# Side-chain substitutions in a minibinder against a Bacteroidaceae immunoglobulin-like domain-containing protein

A phenylalanine projecting from a target strand was the landmark of the binding site, lying among aromatic and aliphatic side chains of the starting 63-residue minibinder. The target was an immunoglobulin-like domain-containing protein from Bacteroidaceae, possibly represented here by a single domain.

Target sequence: MRAITFYLFSLSILLMGCTEKTAKDTKNIADADTTVICSSESVLAGFYNLGTTTQMKVIQGHYTPDSKLIFAVVLNPQHFRLSYGYDWTLEKWEKNKWIRPKMKVTEFVYSDELIGPISDFLCLQFPIEHYEIALGRYRILTSVDNDREEIKLSAEFEIK

Starting binder sequence: MIEVYEFEEVVVISHIKGKRITYFIISRELYEKLLENGVDFEELKNNITEEELEEILKEVAKQ

That phenylalanine, Phe71, met binder residues Tyr5, Phe7, Val12 and Tyr23. The binder's third strand paired with the target backbone from Thr35 to Ser39, while the loop after its first strand lay against target Ile59, Gln60 and His62. All structures and binding outcomes described here were predicted computationally, and none was measured. Each candidate was built from, and compared with, the best design so far, called the working design.

## Phe7 to Asn and Ser27 to Tyr

Changing Phe7 to Asn and Ser27 to Tyr was predicted to be very harmful. In the binder's loop, Phe7 had rested against target Ile59, Gln60, Tyr63 and Phe71, while Ser27, on the third strand, met target Phe47. The candidate could not be placed reliably, and neither substitution could be singled out.

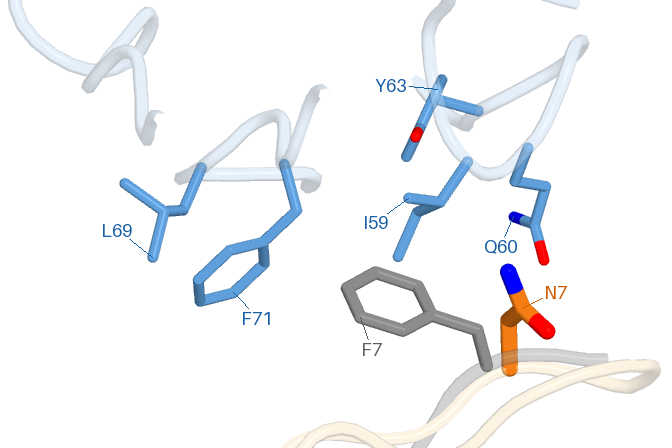
Phe7 to Asn overlaid on the earlier pose, with the old side chain gray, the new one orange and target Ile59, Gln60, Tyr63 and Phe71 blue. These views use one predicted model apiece and draw its polar contacts as dashes; the text counts only contacts that most of the models share.

## Ile21 to Val and Ser27 to Met

Ile21 to Val with Ser27 to Met was predicted to be harmless but no improvement, and was not kept. The shorter valine lost contact with target Val36 yet retained the third strand's backbone hydrogen bonds to Thr35 and Ile37, which may explain the tolerance. Binder Met27 left target Phe47 and only grazed Val43.

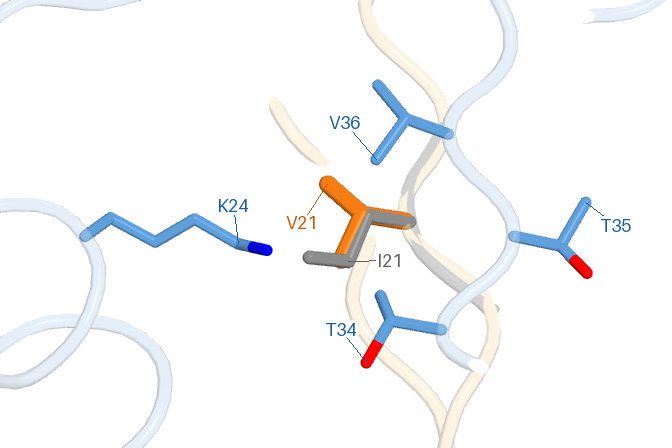
Ile21 to Val near target Thr34, Thr35 and Val36, with the old binder overlaid on the new pose.

## His15 to Tyr and Glu59 to Lys

The prediction for His15 to Tyr with Glu59 to Lys was neutral, leaving the working design unchanged. Neither binder position, on the second strand and third helix respectively, engaged the target consistently before or after. Elsewhere, target Gln60 gained a backbone hydrogen bond from binder Glu9 and lost its packing with binder Glu8.

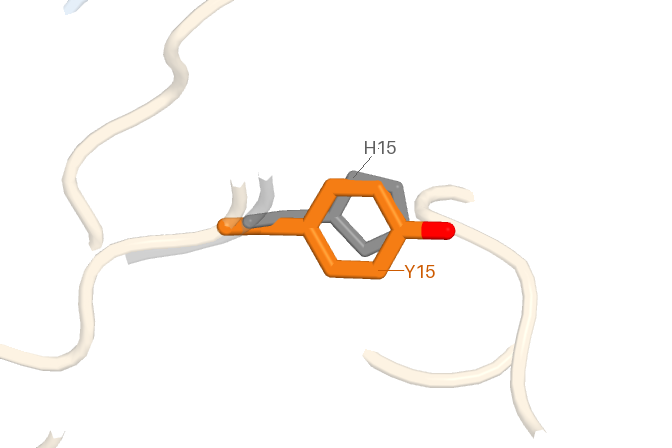
His15 to Tyr, with no target residue near enough to be drawn.

## Tyr5 to Thr and Phe7 to Val

Tyr5 to Thr combined with Phe7 to Val was predicted to be strongly harmful. Tyr5, on the binder's first strand, had covered target Leu69 and Phe71. Replacing both rings with small, branched side chains may have left this hydrophobic patch poorly covered, although no dependable complex emerged to show it.

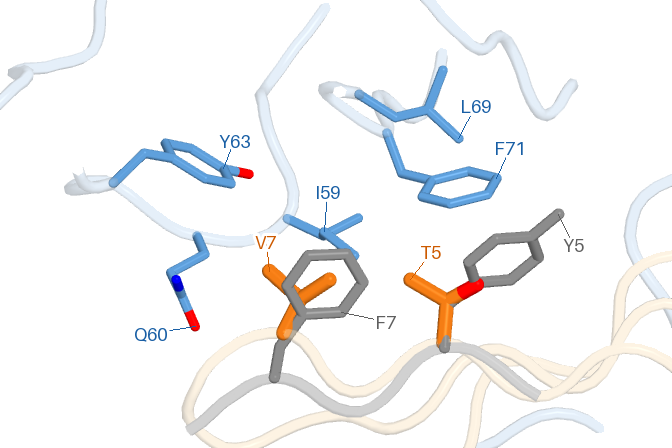
Tyr5 to Thr and Phe7 to Val on the earlier pose, near target Ile59, Tyr63, Leu69 and Phe71.

## Glu9 to Leu, Lys19 to Asp and Arg20 to Leu

Considerable harm was predicted from Glu9 to Leu, Lys19 to Asp and Arg20 to Leu together. The binder's loop residue Lys19 had formed salt bridges with target Asp31 and Asp33. Binder Arg20 had leaned on target Ile37, and binder Glu9 had brushed target Phe47 and Gln60. An aspartate facing the acidic loop would plausibly be repelled, but that change was not isolated and the binding mode was unresolved.

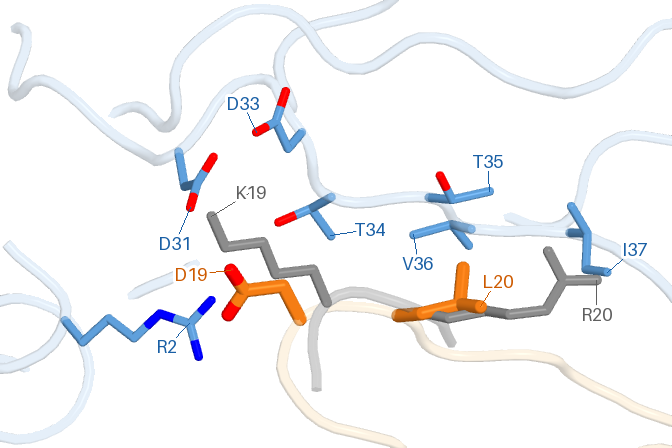
Lys19 to Asp and Arg20 to Leu on the earlier pose, beside target Asp31, Asp33, Thr35 and Ile37.

## Tyr5 to Asn, Glu8 to Asp and Ser27 to Asn

Tyr5 to Asn, Glu8 to Asp and Ser27 to Asn were jointly predicted to be very harmful, yielding no trustworthy complex. Glu8, in the binder's loop, had hydrogen-bonded to target Gln60 and His62. As with threonine, a small polar replacement for binder Tyr5 may have suited target Leu69 and Phe71 poorly, though the accompanying substitutions could have contributed.

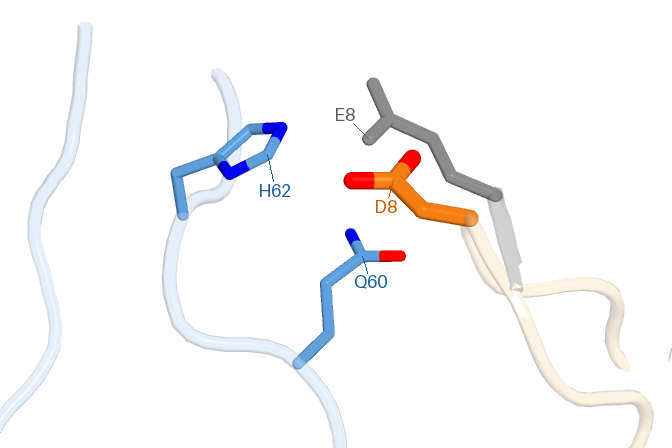
Glu8 to Asp on the earlier pose, beside target Gln60 and His62.

## Glu8 to Asp and Val10 to Met

Glu8 to Asp with Val10 to Met was predicted to be helpful, and this candidate became the working design. Binder Asp8 kept the backbone hydrogen bond to target Gln60 but lost contact with His62. On the second strand, Met10 met target Phe47 and Ile59, as valine had. Its longer, flexible side chain might have filled that space better, but the contacts alone did not explain the gain.

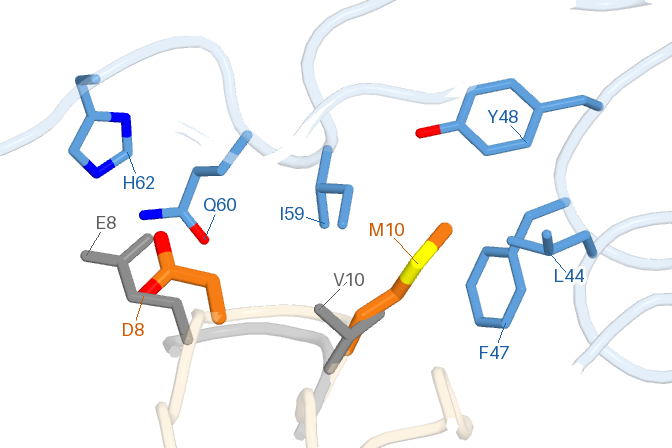
Val10 to Met and Glu8 to Asp among target Phe47, Tyr48, Ile59, Gln60 and His62.

## Phe7 to Val and Phe24 to Met

Substituting Phe7 to Val and Phe24 to Met was predicted to be severely harmful. Phe24, on the binder's third strand, had lain over target Ser39. Valine branches close to the backbone and may have fitted the loop at binder position 7 badly, but without a credible complex this remained conjecture.

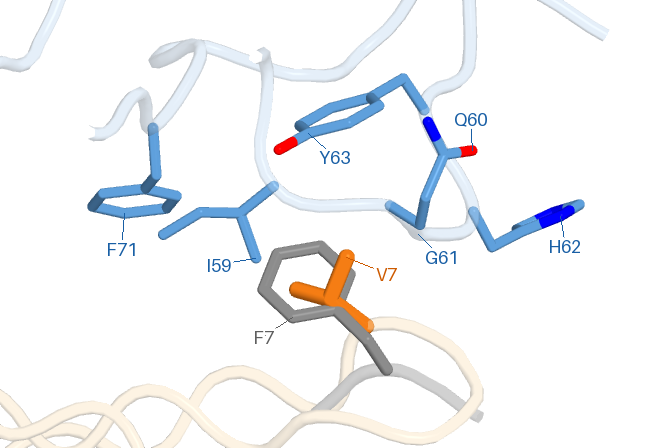
Phe7 to Val near target Ile59, Gln60, Tyr63 and Phe71.

## Phe7 to Ala and Tyr23 to Arg

For Phe7 to Ala with Tyr23 to Arg, the predicted effect was very harmful. From the binder's third strand, Tyr23 had contacted target Val36, Phe71 and Cys123 and hydrogen-bonded to Gln125. Burying arginine's charge there would probably be costly, although the candidate's placement was uncertain and alanine's share unknown.

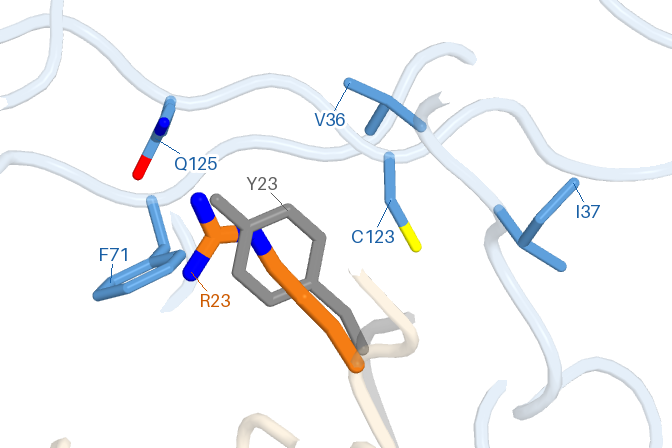
Tyr23 to Arg on the earlier pose, facing target Val36, Phe71, Cys123 and Gln125.

## Asp8 to Glu and Val12 to Asn

Asp8 to Glu alongside Val12 to Asn was predicted to be highly harmful, and no reliable arrangement was found. Glutamate merely restored the starting loop residue. Suspicion therefore fell on the second strand, where a polar amide replaced the valine that had touched target Phe71.

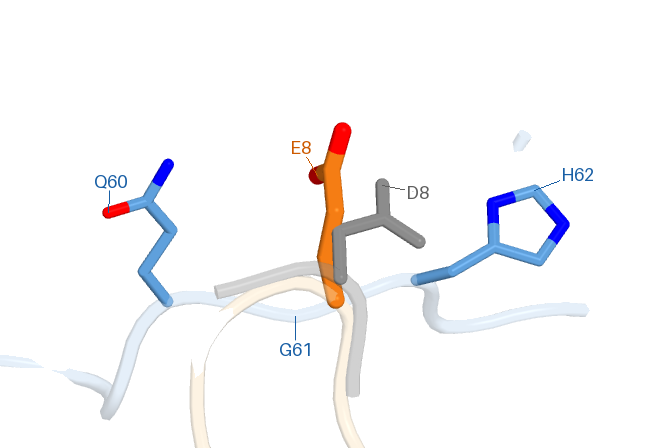
Asp8 to Glu beside target Gln60, Gly61 and His62.

## Val12 to Asn and Arg20 to Tyr

Pairing Val12 to Asn with Arg20 to Tyr was also predicted to be very harmful, with the complex again unresolved. Binder Arg20 had only skimmed target Thr35 and Ile37 in the working design. The recurrence with a different partner strengthened the inference that binder position 12 needed a nonpolar side chain.

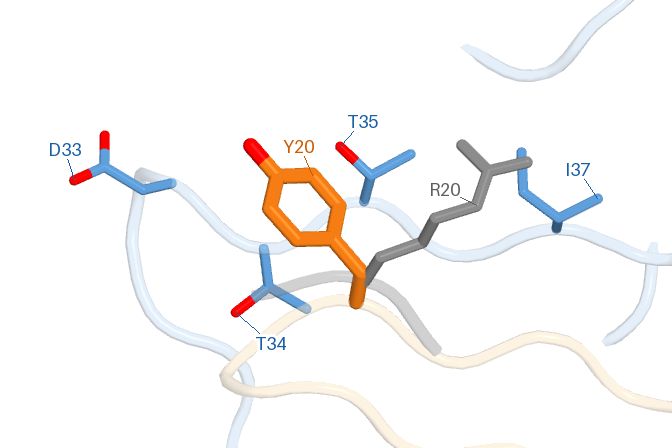
Arg20 to Tyr on the earlier pose, near target Asp33, Thr35 and Ile37.

## Phe7 to Tyr, Glu9 to Asp and Tyr23 to Leu

Phe7 to Tyr, Glu9 to Asp and Tyr23 to Leu were predicted to be harmful, though less drastically. Binder Tyr7 kept target Ile59 and Gln60 but exchanged Tyr63 and Phe71 for Gly61, while binder Asp9 settled against target Phe47. Binder Leu23 preserved the strand pairing and contact with target Val36 and Phe71, but lost Cys123 and Gln125. Binder Thr22 also parted from target Ile37. Looser hydrophobic packing overall was a possible cause.

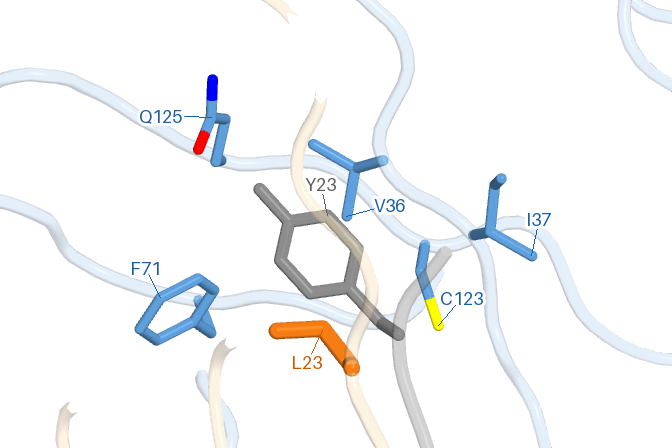
Tyr23 to Leu among target Val36, Phe71, Cys123 and Gln125.

## Glu9 to Tyr and Val12 to Ser

A strongly harmful effect was predicted for Glu9 to Tyr with Val12 to Ser. Binder Glu9 had made only glancing contacts, and the candidate found no convincing position. A bulky tyrosine might have disturbed the loop, but the result also matched the earlier losses with a polar residue opposite target Phe71.

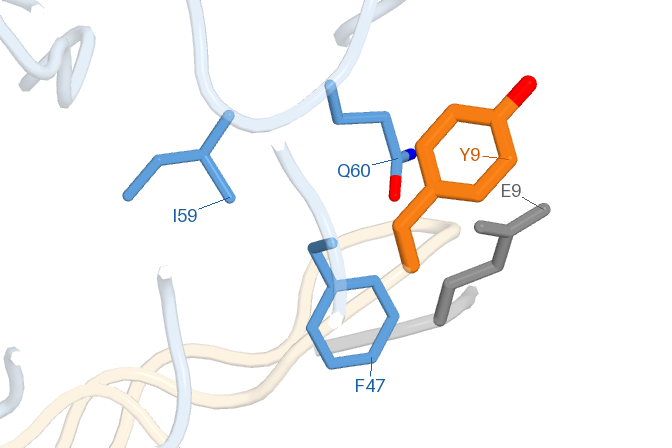
Glu9 to Tyr on the earlier pose, near target Phe47, Ile59 and Gln60.

## Phe7 to Arg and Ile25 to Met

Phe7 to Arg with Ile25 to Met was predicted to be very harmful. Ile25, on the binder's third strand, had nestled among target Ser40, Leu44, Ile59 and Cys123. Either the loss of its strand-favoring shape or the new charge in the loop could have been responsible; the modelled complex was too uncertain to decide.

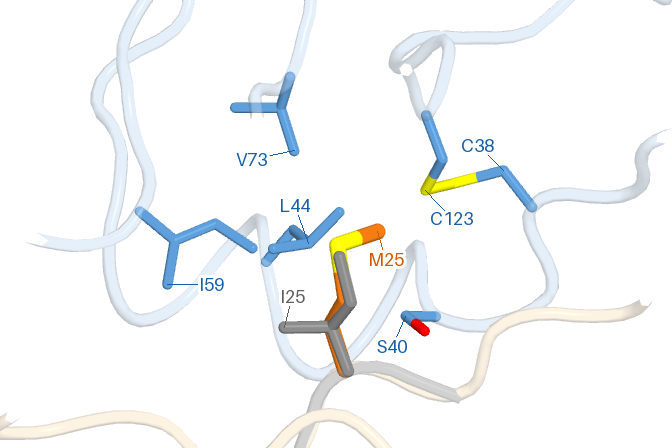
Ile25 to Met on the earlier pose, among target Ser40, Leu44, Ile59 and Cys123.

## Phe7 to Gly and Ser27 to Glu

Changing Phe7 to Gly and Ser27 to Glu was predicted to be helpful, and both were carried forward. Glycine only brushed target Ile59 and Gln60, while glutamate maintained contact with target Phe47. However, binder Asp8 gained hydrogen bonds to the backbone of target Ile59 and Gly61, and binder Met10 reached target Val73. The ring was thus dispensable here. Glycine may have allowed a loop conformation less accessible to asparagine, valine, alanine, tyrosine or arginine, although its effect was not separated from that of binder Glu27.

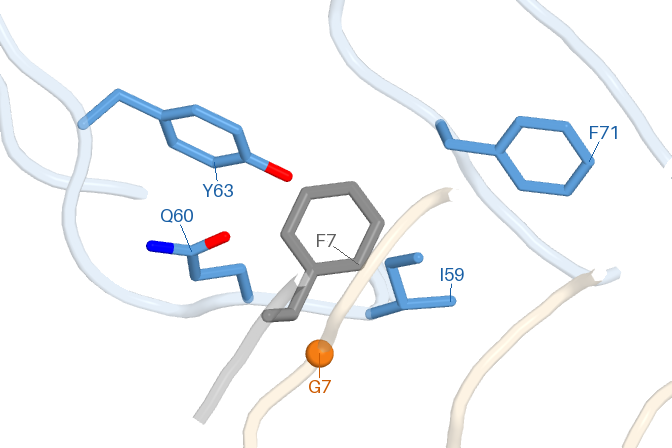
Phe7 to Gly beside target Ile59, Gln60, Tyr63 and Phe71.

## Ile21 to Met, Tyr23 to Leu and Ala61 to Glu

Together, Ile21 to Met, Tyr23 to Leu and Ala61 to Glu were predicted to be helpful and entered the working design. With the strand pairing intact, binder Met21 kept target Val36 and traded Thr34 for Gln125. Binder Leu23 gave up the hydrogen bond to target Gln125 but held Val36, Phe71 and, this time, Cys123, so methionine may have complemented the smaller leucine. On the third helix, Glu61 lost alanine's faint contact with target Val43.

The binder also shifted. Its Glu6 and Asp8 gained hydrogen bonds to target His62, its Asp8 moved a backbone bond from target Ile59 to Gln60, and its Tyr5 left target Leu69. No single substitution could be credited.

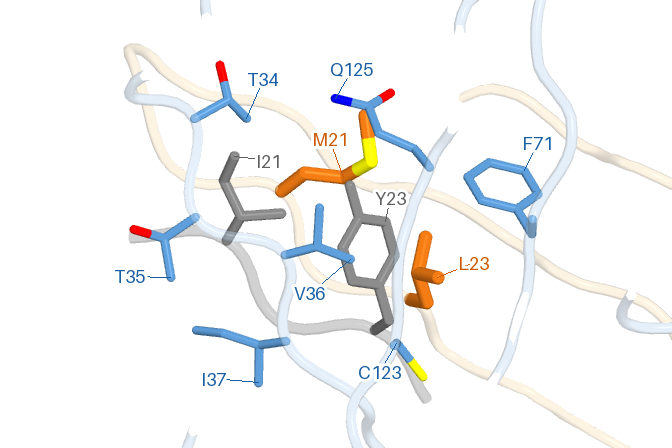
Ile21 to Met and Tyr23 to Leu against target Val36, Phe71, Cys123 and Gln125.

## What the target asked of a binder

This candidate was the best overall, predicted to be far better than the start, with a confidently modelled interface. It carried Gly7, Asp8, Met10, Met21, Leu23, Glu27 and Glu61.

Final binder sequence: MIEVYEGDEMVVISHIKGKRMTLFIIERELYEKLLENGVDFEELKNNITEEELEEILKEVEKQ

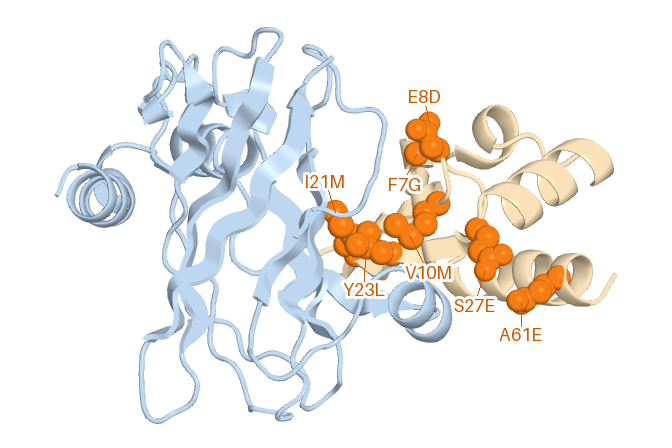
The whole final complex, with the target pale blue, the binder pale orange and side chains differing from the start as orange spheres.

The predictions favored a binder strand paired with target Thr35, Ile37 and Ser39, presenting hydrophobic side chains at binder positions 21, 23 and 25 to target Val36, Phe71, Cys123 and Leu44. They favored keeping binder Tyr5 and Val12 against target Phe71, and binder Lys19 beside target Asp31 and Asp33. Near target Gln60 and His62, the preferred loop combined glycine at binder position 7 with hydrogen bonding from Asp8 and Glu9, while binder Met10 and Glu27 met target Phe47.

The clearest feature to avoid was a polar residue at binder position 12. Candidates with small polar residues at position 5, an acid at 19, arginine at 23 or any tested replacement at 7 other than glycine were also disfavored. Because every substitution came with others, these preferences remained inferences from predicted combinations.